Client: The target is serine--tRNA ligase from Nitrosomonadales.

Target sequence: MSNADKTTIKVRAYSGDANNVAPQNNLTEEQNNALELVKKTAQLEEEKKKSLEHLKTIEQLREILKQEQAKAAEMARKIAGLEAKVKDSTGPEAKAKEFAALEAKVKELTEVLGKISGIAAAGKAG

Starting minibinder: TAEEAEKALEKAEKILKKNPDSEDGKIEAIKQLKKALKMILKIPSSPQKKLKMKLLKKAIKIFNIIIK

Computed backbone of the complex, before any changes:
Amino acid sequence: MSNADKTTIKVRAYSGDANNVAPQNNLTEEQNNALELVKKTAQLEEEKKKSLEHLKTIEQLREILKQEQAKAAEMARKIAGLEAKVKDSTGPEAKAKEFAALEAKVKELTEVLGKISGIAAAGKAG
Amino acid sequence: TAEEAEKALEKAEKILKKNPDSEDGKIEAIKQLKKALKMILKIPSSPQKKLKMKLLKKAIKIFNIIIK
């Protein structure tokens, strides 16, 4: 099917009344303003939703940071205990065993310190 | 290396000395402490156990300063 049925209509210049257009423009302008208000209202609600989600995320990050800091403090206490065991161990095999346990706990602490610094950086960016 | 680890520990100590009450200072000190611990764990345990233990004790002392 072709679109050849389109007809070109030449609109003659007219010396008509601009006043007849004014009522139509006012109604169209009122319709456009109402549509724009609806659009801006929806945009505002979406921005409010995003802001609320950001606040919830910040609060969740603060709680996680608190938990990781508590884990790190407990790990440091356990490491101090393991240092004492290494010092008090007699014989090279017992010292090596306790030193390996110390290194494993230090590795765990190192990972938790990475989480703490990462969470703190994310909270500041937020 | 042990030298790089010790420099990172010294940097953490300097940050805490200049900024004892700063949360930003504590976070930067934690970053330096993590860096130092990674390097310390890579030190061969067999020939350098005493050096590794010394550096670990210093790192934990610095961490205890941070959490006070």

Consultant: All the structures and outcomes here are computed predictions, with no experimental measurement behind them.

Client: The first mutant is K34E/I67F. The binder's K34, in helix 2, rests against target L113 and G114, and its I67, in helix 3, touches target A73. Does K34E/I67F reduce binding to the target?

Consultant: No, it increases predicted binding, and this becomes the best design so far. E34 keeps the same neighbours, while F67 reaches target Q69, A72, A73 and L113. The larger ring probably covers more of this mostly nonpolar patch, though the effects of the two changes cannot be separated.

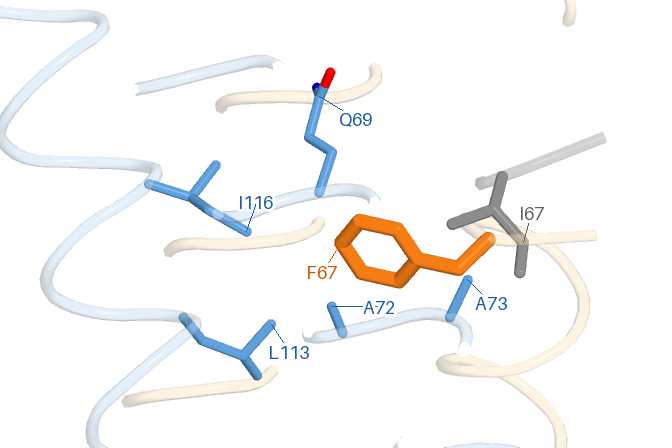
I67F beside target Q69, A72, A73, L113 and I116, with the old side chain gray, the new one orange and target residues blue. These views use one predicted model apiece and draw its polar contacts as dashes; the text follows the consensus of the predictions, so the two can differ.

Client: On that design, binder K26, K31 and N64 only graze target Q69, S117 and A76 respectively, and binder K38 leans on target T110. Which direction does affinity move with K26L/K31Y/K38L/N64W?

Consultant: Sharply downward in the prediction, so the changes are dropped. W64 gains contact with target A76 and R77, but binder I30 loses target L113 and binder F67 loses target A72. The added bulk may shift how the helices sit.

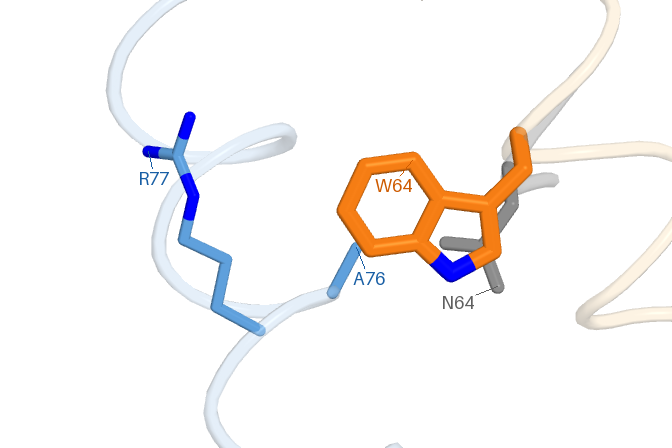
N64W beside target A76 and R77.

Client: The binder's loop residue S45 hydrogen-bonds to target E103, and its F67 covers target Q69, A72, A73 and L113. What is the impact of S45F/F67L on binding strength?

Consultant: Predicted binding strength decreases greatly, and the mutant is set aside. No reliable bound arrangement emerges, so new contacts are unknown. Phenylalanine cannot supply serine's hydrogen bond, and leucine offers less surface than the ring it replaces; either could matter.

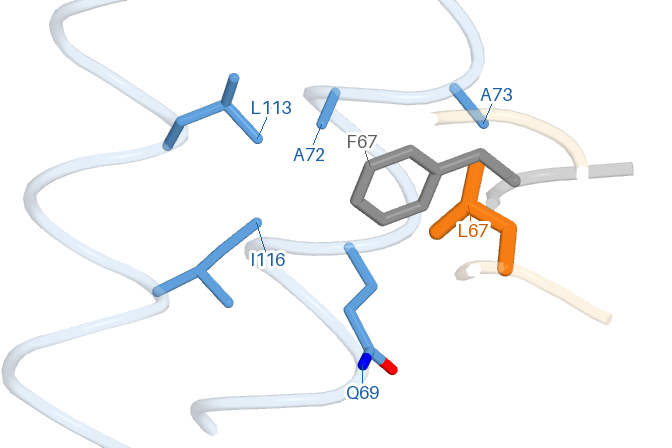
F67L with target Q69, A72, A73, L113 and I116.

Client: K26Y/F67D replaces that same ring, along with the binder lysine that brushes target Q69. Does it weaken binding?

Consultant: Yes, it is predicted to do so severely, so K26 and F67 stay. The binder cannot be placed with confidence. A plausible cause is the cost of stripping water from a charged aspartate among the target's alanines and leucine, although K26Y may contribute.

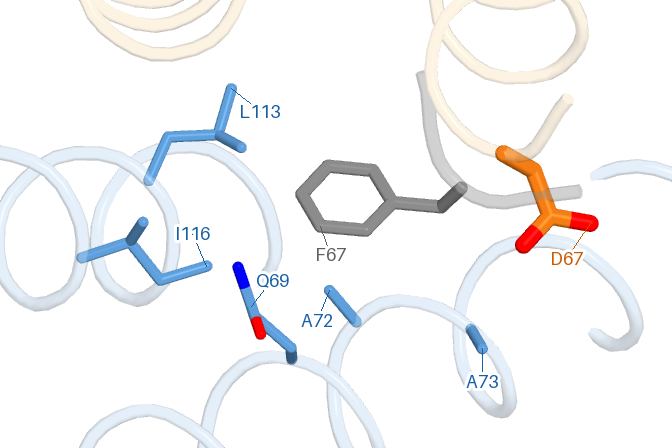
F67D laid onto the earlier design's pose, near target Q69, A72, A73, L113 and I116.

Client: Binder E34 lies against target L113 and G114. Would E34D leave it binding any differently from the best design so far?

Consultant: Yes, more weakly in the model, so E34 is kept. D34 still touches target L113 but loses G114. Since the charge is the same, the likely difference is reach: aspartate is one methylene shorter.

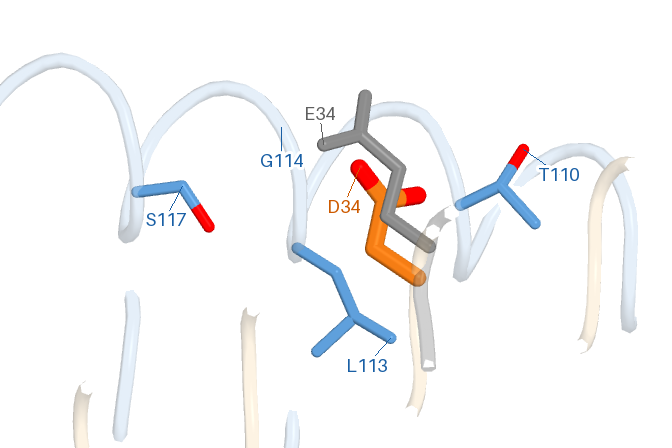
E34D with target T110, L113, G114 and S117.

Client: L37, in binder helix 2, contacts target T110. Is L37H tolerated without loss of affinity?

Consultant: No, much of the predicted affinity is lost, and L37 remains. H37 actually touches more of the target, meeting V106, L109 and T110. Those surroundings are largely hydrophobic, and probably leave the polar ring nitrogens without good partners. Extra contact need not help when the chemistry is mismatched.

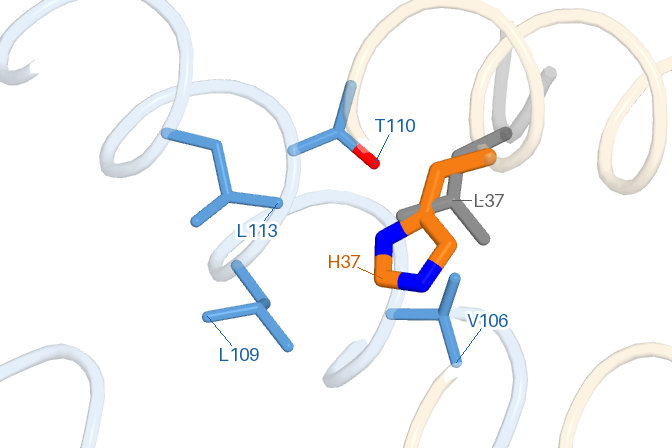
L37H among target V106, L109, T110 and L113.

Client: Binder D24 forms a salt bridge with target K124, and binder E34 meets target L113 and G114. In binder helix 3, L56 touches target F99 and V106, while F63 sits among target A72, M75, A76, L109 and L113. Does D24Y/E34L/L56F/F63K reduce binding?

Consultant: Yes, it reduces modelled binding drastically, and none of it is kept. There is no trustworthy complex to inspect. Putting lysine's charge into a nonpolar patch and removing a salt bridge are both reasonable suspects.

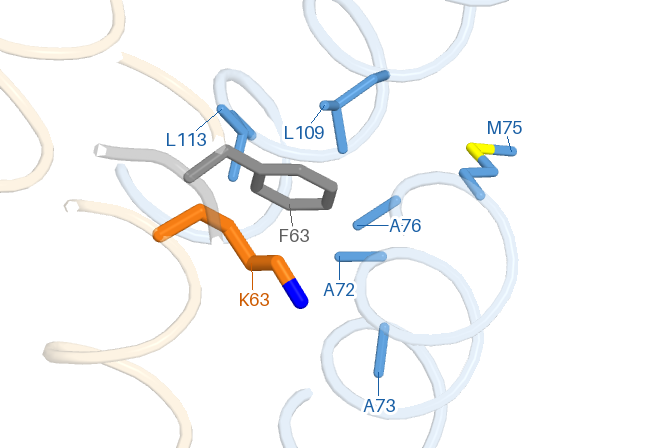
F63K with target A72, A73, M75, A76, L109 and L113.

Client: I60L/F63Y alters that same F63 and its helix neighbour I60, which contacts target I79. Which direction does affinity move?

Consultant: Steeply downward, by prediction, so this pair is discarded too. The changes look conservative, yet the binder finds no convincing position. Tyrosine's hydroxyl may be hard to bury, or leucine's different branching may fit poorly against target I79.

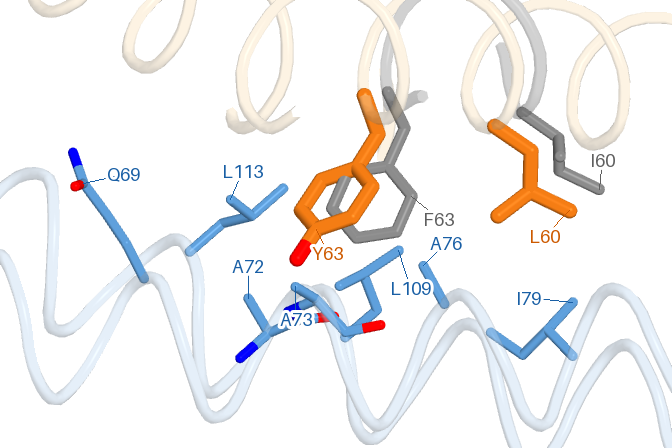
I60L/F63Y near target A72, A76, I79, L109 and L113.

Client: Binder K38 touches target T110, binder L56 meets target F99 and V106, and binder K57 skims target E83. With F63's nonpolar patch involved again, what is the impact of K38E/L56I/K57H/F63Y?

Consultant: Computed binding strength decreases greatly, and the best design so far stands. The bound geometry is again uncertain. F63Y is shared with the previous mutant, which adds suspicion about the hydroxyl, but neither mutant isolates it.

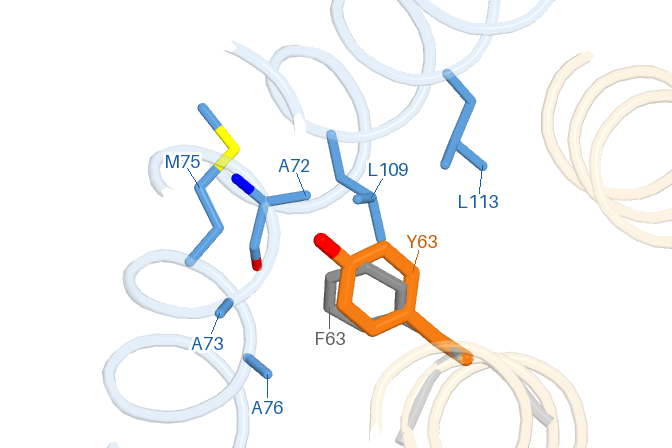
F63Y laid onto the earlier design's pose, with target A72, M75, A76, L109 and L113.

Client: K49, early in binder helix 3, lies against target F99. Does K49M weaken binding?

Consultant: No, it strengthens predicted binding, and joins K34E/I67F in the best design so far. M49 still contacts target F99, and binder M53 picks up target E83, although some contacts are lost at the far end of the interface. Methionine probably suits the aromatic ring because it keeps a long, flexible chain while shedding the charge.

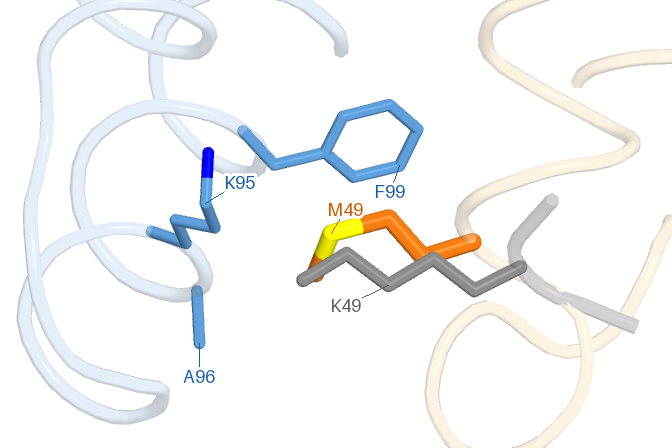
K49M beside target K95, A96 and F99.

Client: Binder I30 now touches target L113, and binder K52 touches target F99 and forms a salt bridge with E103. Binder M53 meets target E83, V86, F99 and L102, and binder F63 meets target A72, A73, A76, L109 and L113. Would I30L/K52N/M53F/F63L bind any differently?

Consultant: Yes, far more weakly in the prediction, so it is not carried forward. N52 has no stable contact, F53 trades target F99 for K87, L63 retains only target L109 and L113, and L30 moves to target I116 and S117. Losing the salt bridge and coverage of target F99 plausibly outweighs the gains elsewhere.

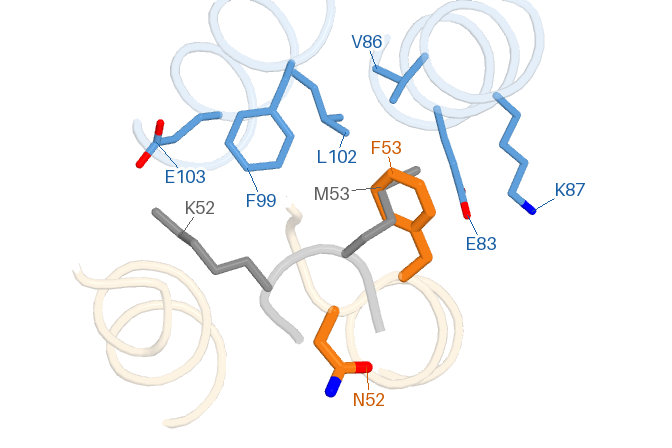
K52N/M53F with target E83, V86, K87, F99, L102 and E103.

Client: Binder D24 pairs with the charge of target K124, and binder L37 rests on target T110. Is D24V/L37S tolerated without loss of affinity?

Consultant: No, the predicted loss is large, and both changes are dropped. V24 makes no lasting contact, while S37 hydrogen-bonds to target T110. As with histidine, a polar side chain seems a poor substitute for L37, though the missing salt bridge could also count.

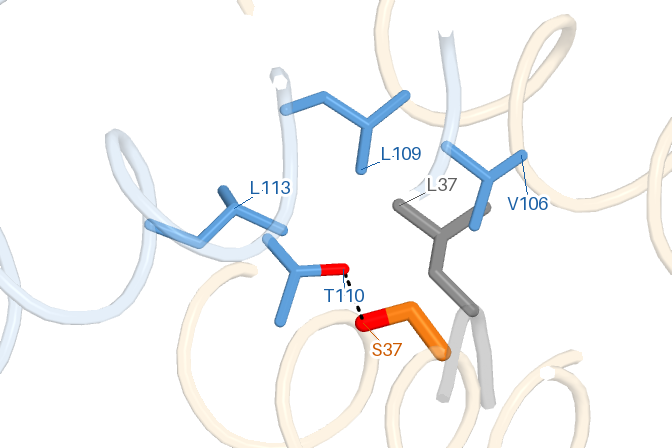
L37S among target V106, L109, T110 and L113.

Client: D24Y/L41Y replaces the same salt-bridging aspartate, plus the helix 2 leucine that touches target E103, V106 and K107. Does it reduce binding?

Consultant: Yes, it reduces expected binding heavily, so it is left behind. Y24 lies against target K124 without the charge pairing, and Y41 keeps only target K107. The lost ionic bond, an awkwardly bulky ring at 41, or both may be responsible.

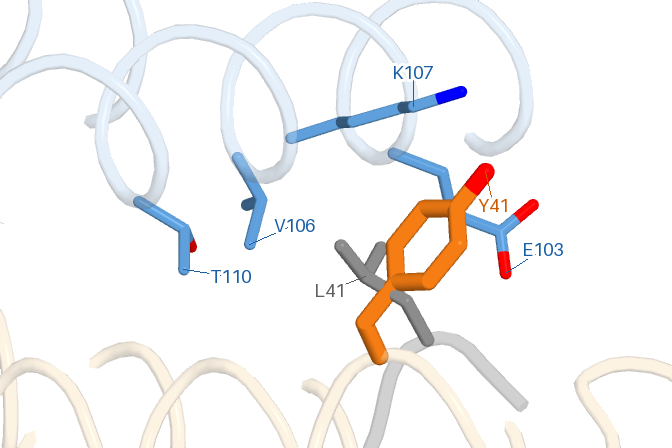
L41Y beside target E103, V106, K107 and T110.

Client: In the best design so far, K31 of helix 2 contacts target S117. Which direction does affinity move with K31N?

Consultant: Downward in the model, so K31 stays. N31 hardly reaches target S117, and binder K38 loses target T110, although binder E34 and F67 gain contacts. Asparagine's shorter reach and weaker preference for helices are both possible explanations.

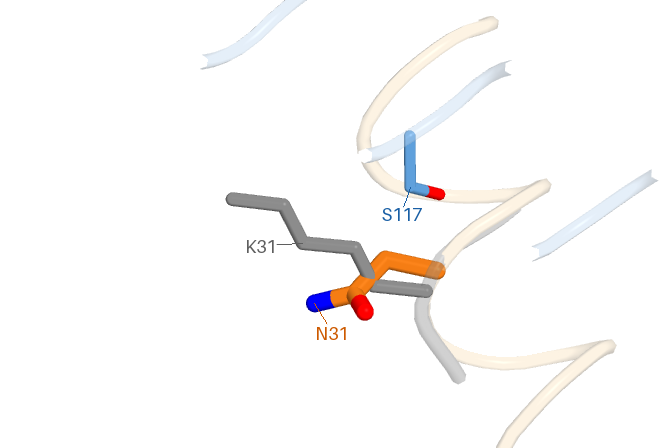
K31N beside target S117.

Client: Binder M39 and N64 have no consistent target contact, binder K57 sits near the like-charged target K87, and binder F63 touches target A72, A73, A76, L109 and L113. What is the impact of M39L/K57F/F63I/N64K?

Consultant: Predicted binding strength increases, and all four changes enter the best design so far. F57 lies against target E83, V86 and K87, probably relieving repulsion while adding packing. K64 touches target A80 and forms a salt bridge with target E83. The smaller I63 keeps target A76 and L109, so a ring is not essential there, and L39 stays off the interface. No single change can take the credit.

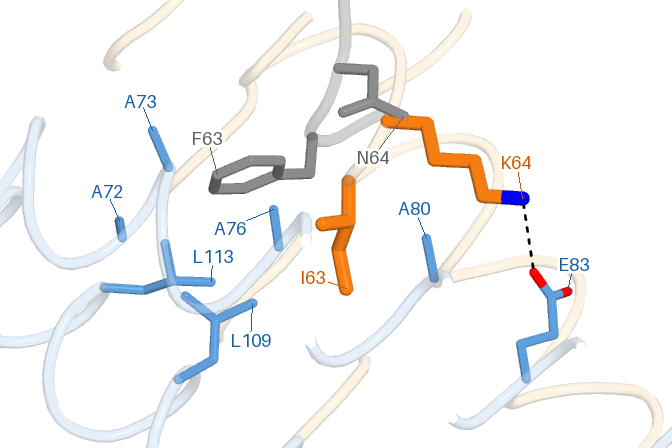
F63I/N64K with target A76, A80, E83, L109 and L113.

Client: On this design, binder L41 contacts target V106 and K107. Does L41E weaken binding?

Consultant: No, modelled binding looks unaffected, and without a gain L41 is retained. E41 gives up target V106 but forms a salt bridge with K107. The new charge pair may roughly repay the lost hydrophobic contact.

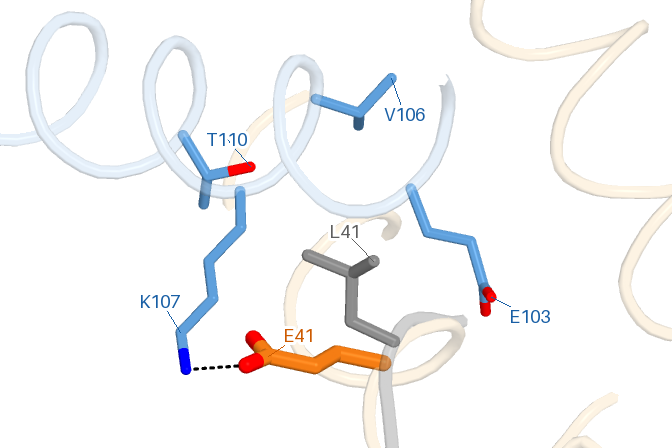
L41E beside target E103, V106, K107 and T110.

Client: I30, in binder helix 2, nestles against target L113 and I116. Would I30M bind any differently from the best design so far?

Consultant: No, essentially no differently by prediction, so I30 stays. M30 touches the same target residues, suggesting that either hydrophobic chain can cover this spot.

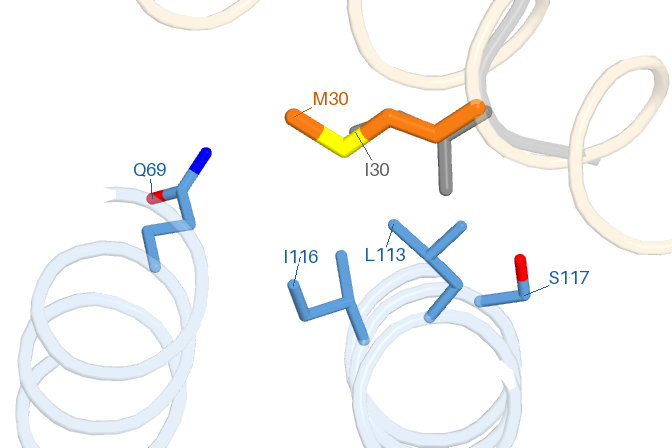
I30M with target Q69, L113, I116 and S117.

Client: Which design comes out best overall?

Consultant: The one carrying K34E/M39L/K49M/K57F/F63I/N64K/I67F. It is predicted to bind far better than the starting design, with a confidently modelled interface.

Its sequence is: TAEEAEKALEKAEKILKKNPDSEDGKIEAIKQLEKALKLILKIPSSPQMKLKMKLLFKAIKIIKIIFK

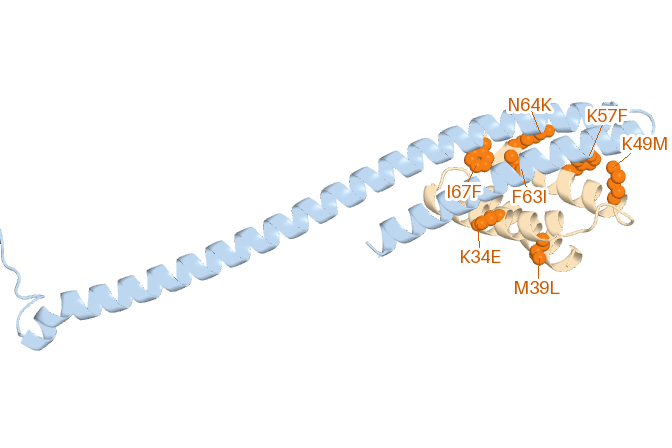
The whole final complex, with the target pale blue, the binder pale orange and side chains that differ from the start as orange spheres.

Client: What does this target want from a binder?

Consultant: The predictions favor two helices presenting a long, mostly hydrophobic face. On binder helix 2, I30, L33 and L37 cover target V106, T110, L113 and I116. Position 30 also accepts methionine, while 37 favors leucine over polar replacements. Longer side chains fare better nearby: glutamate over aspartate at 34, and lysine over asparagine at 31. Position 41 takes leucine, or a glutamate that pairs with target K107.

On binder helix 3, the models favor nonpolar M49, M53 and L56 around target F99, with methionine at 49 supported by a change made alone. Further along, they favor F57 by target V86 and K87, I60 on target I79, a hydrophobic residue at 63, and F67 over the target's alanines and L113. Charges suit places with a partner, as in binder K52 with target E103 and binder K64 with target E83.

The predictions argue against polar residues at binder 37 and, less directly, against lysine or tyrosine at 63, leucine or aspartate at 67, tyrosine at 41, replacing D24 or K52, and a positive charge beside target K87. Those latter cautions all come from mutants with several changes, so each is tentative.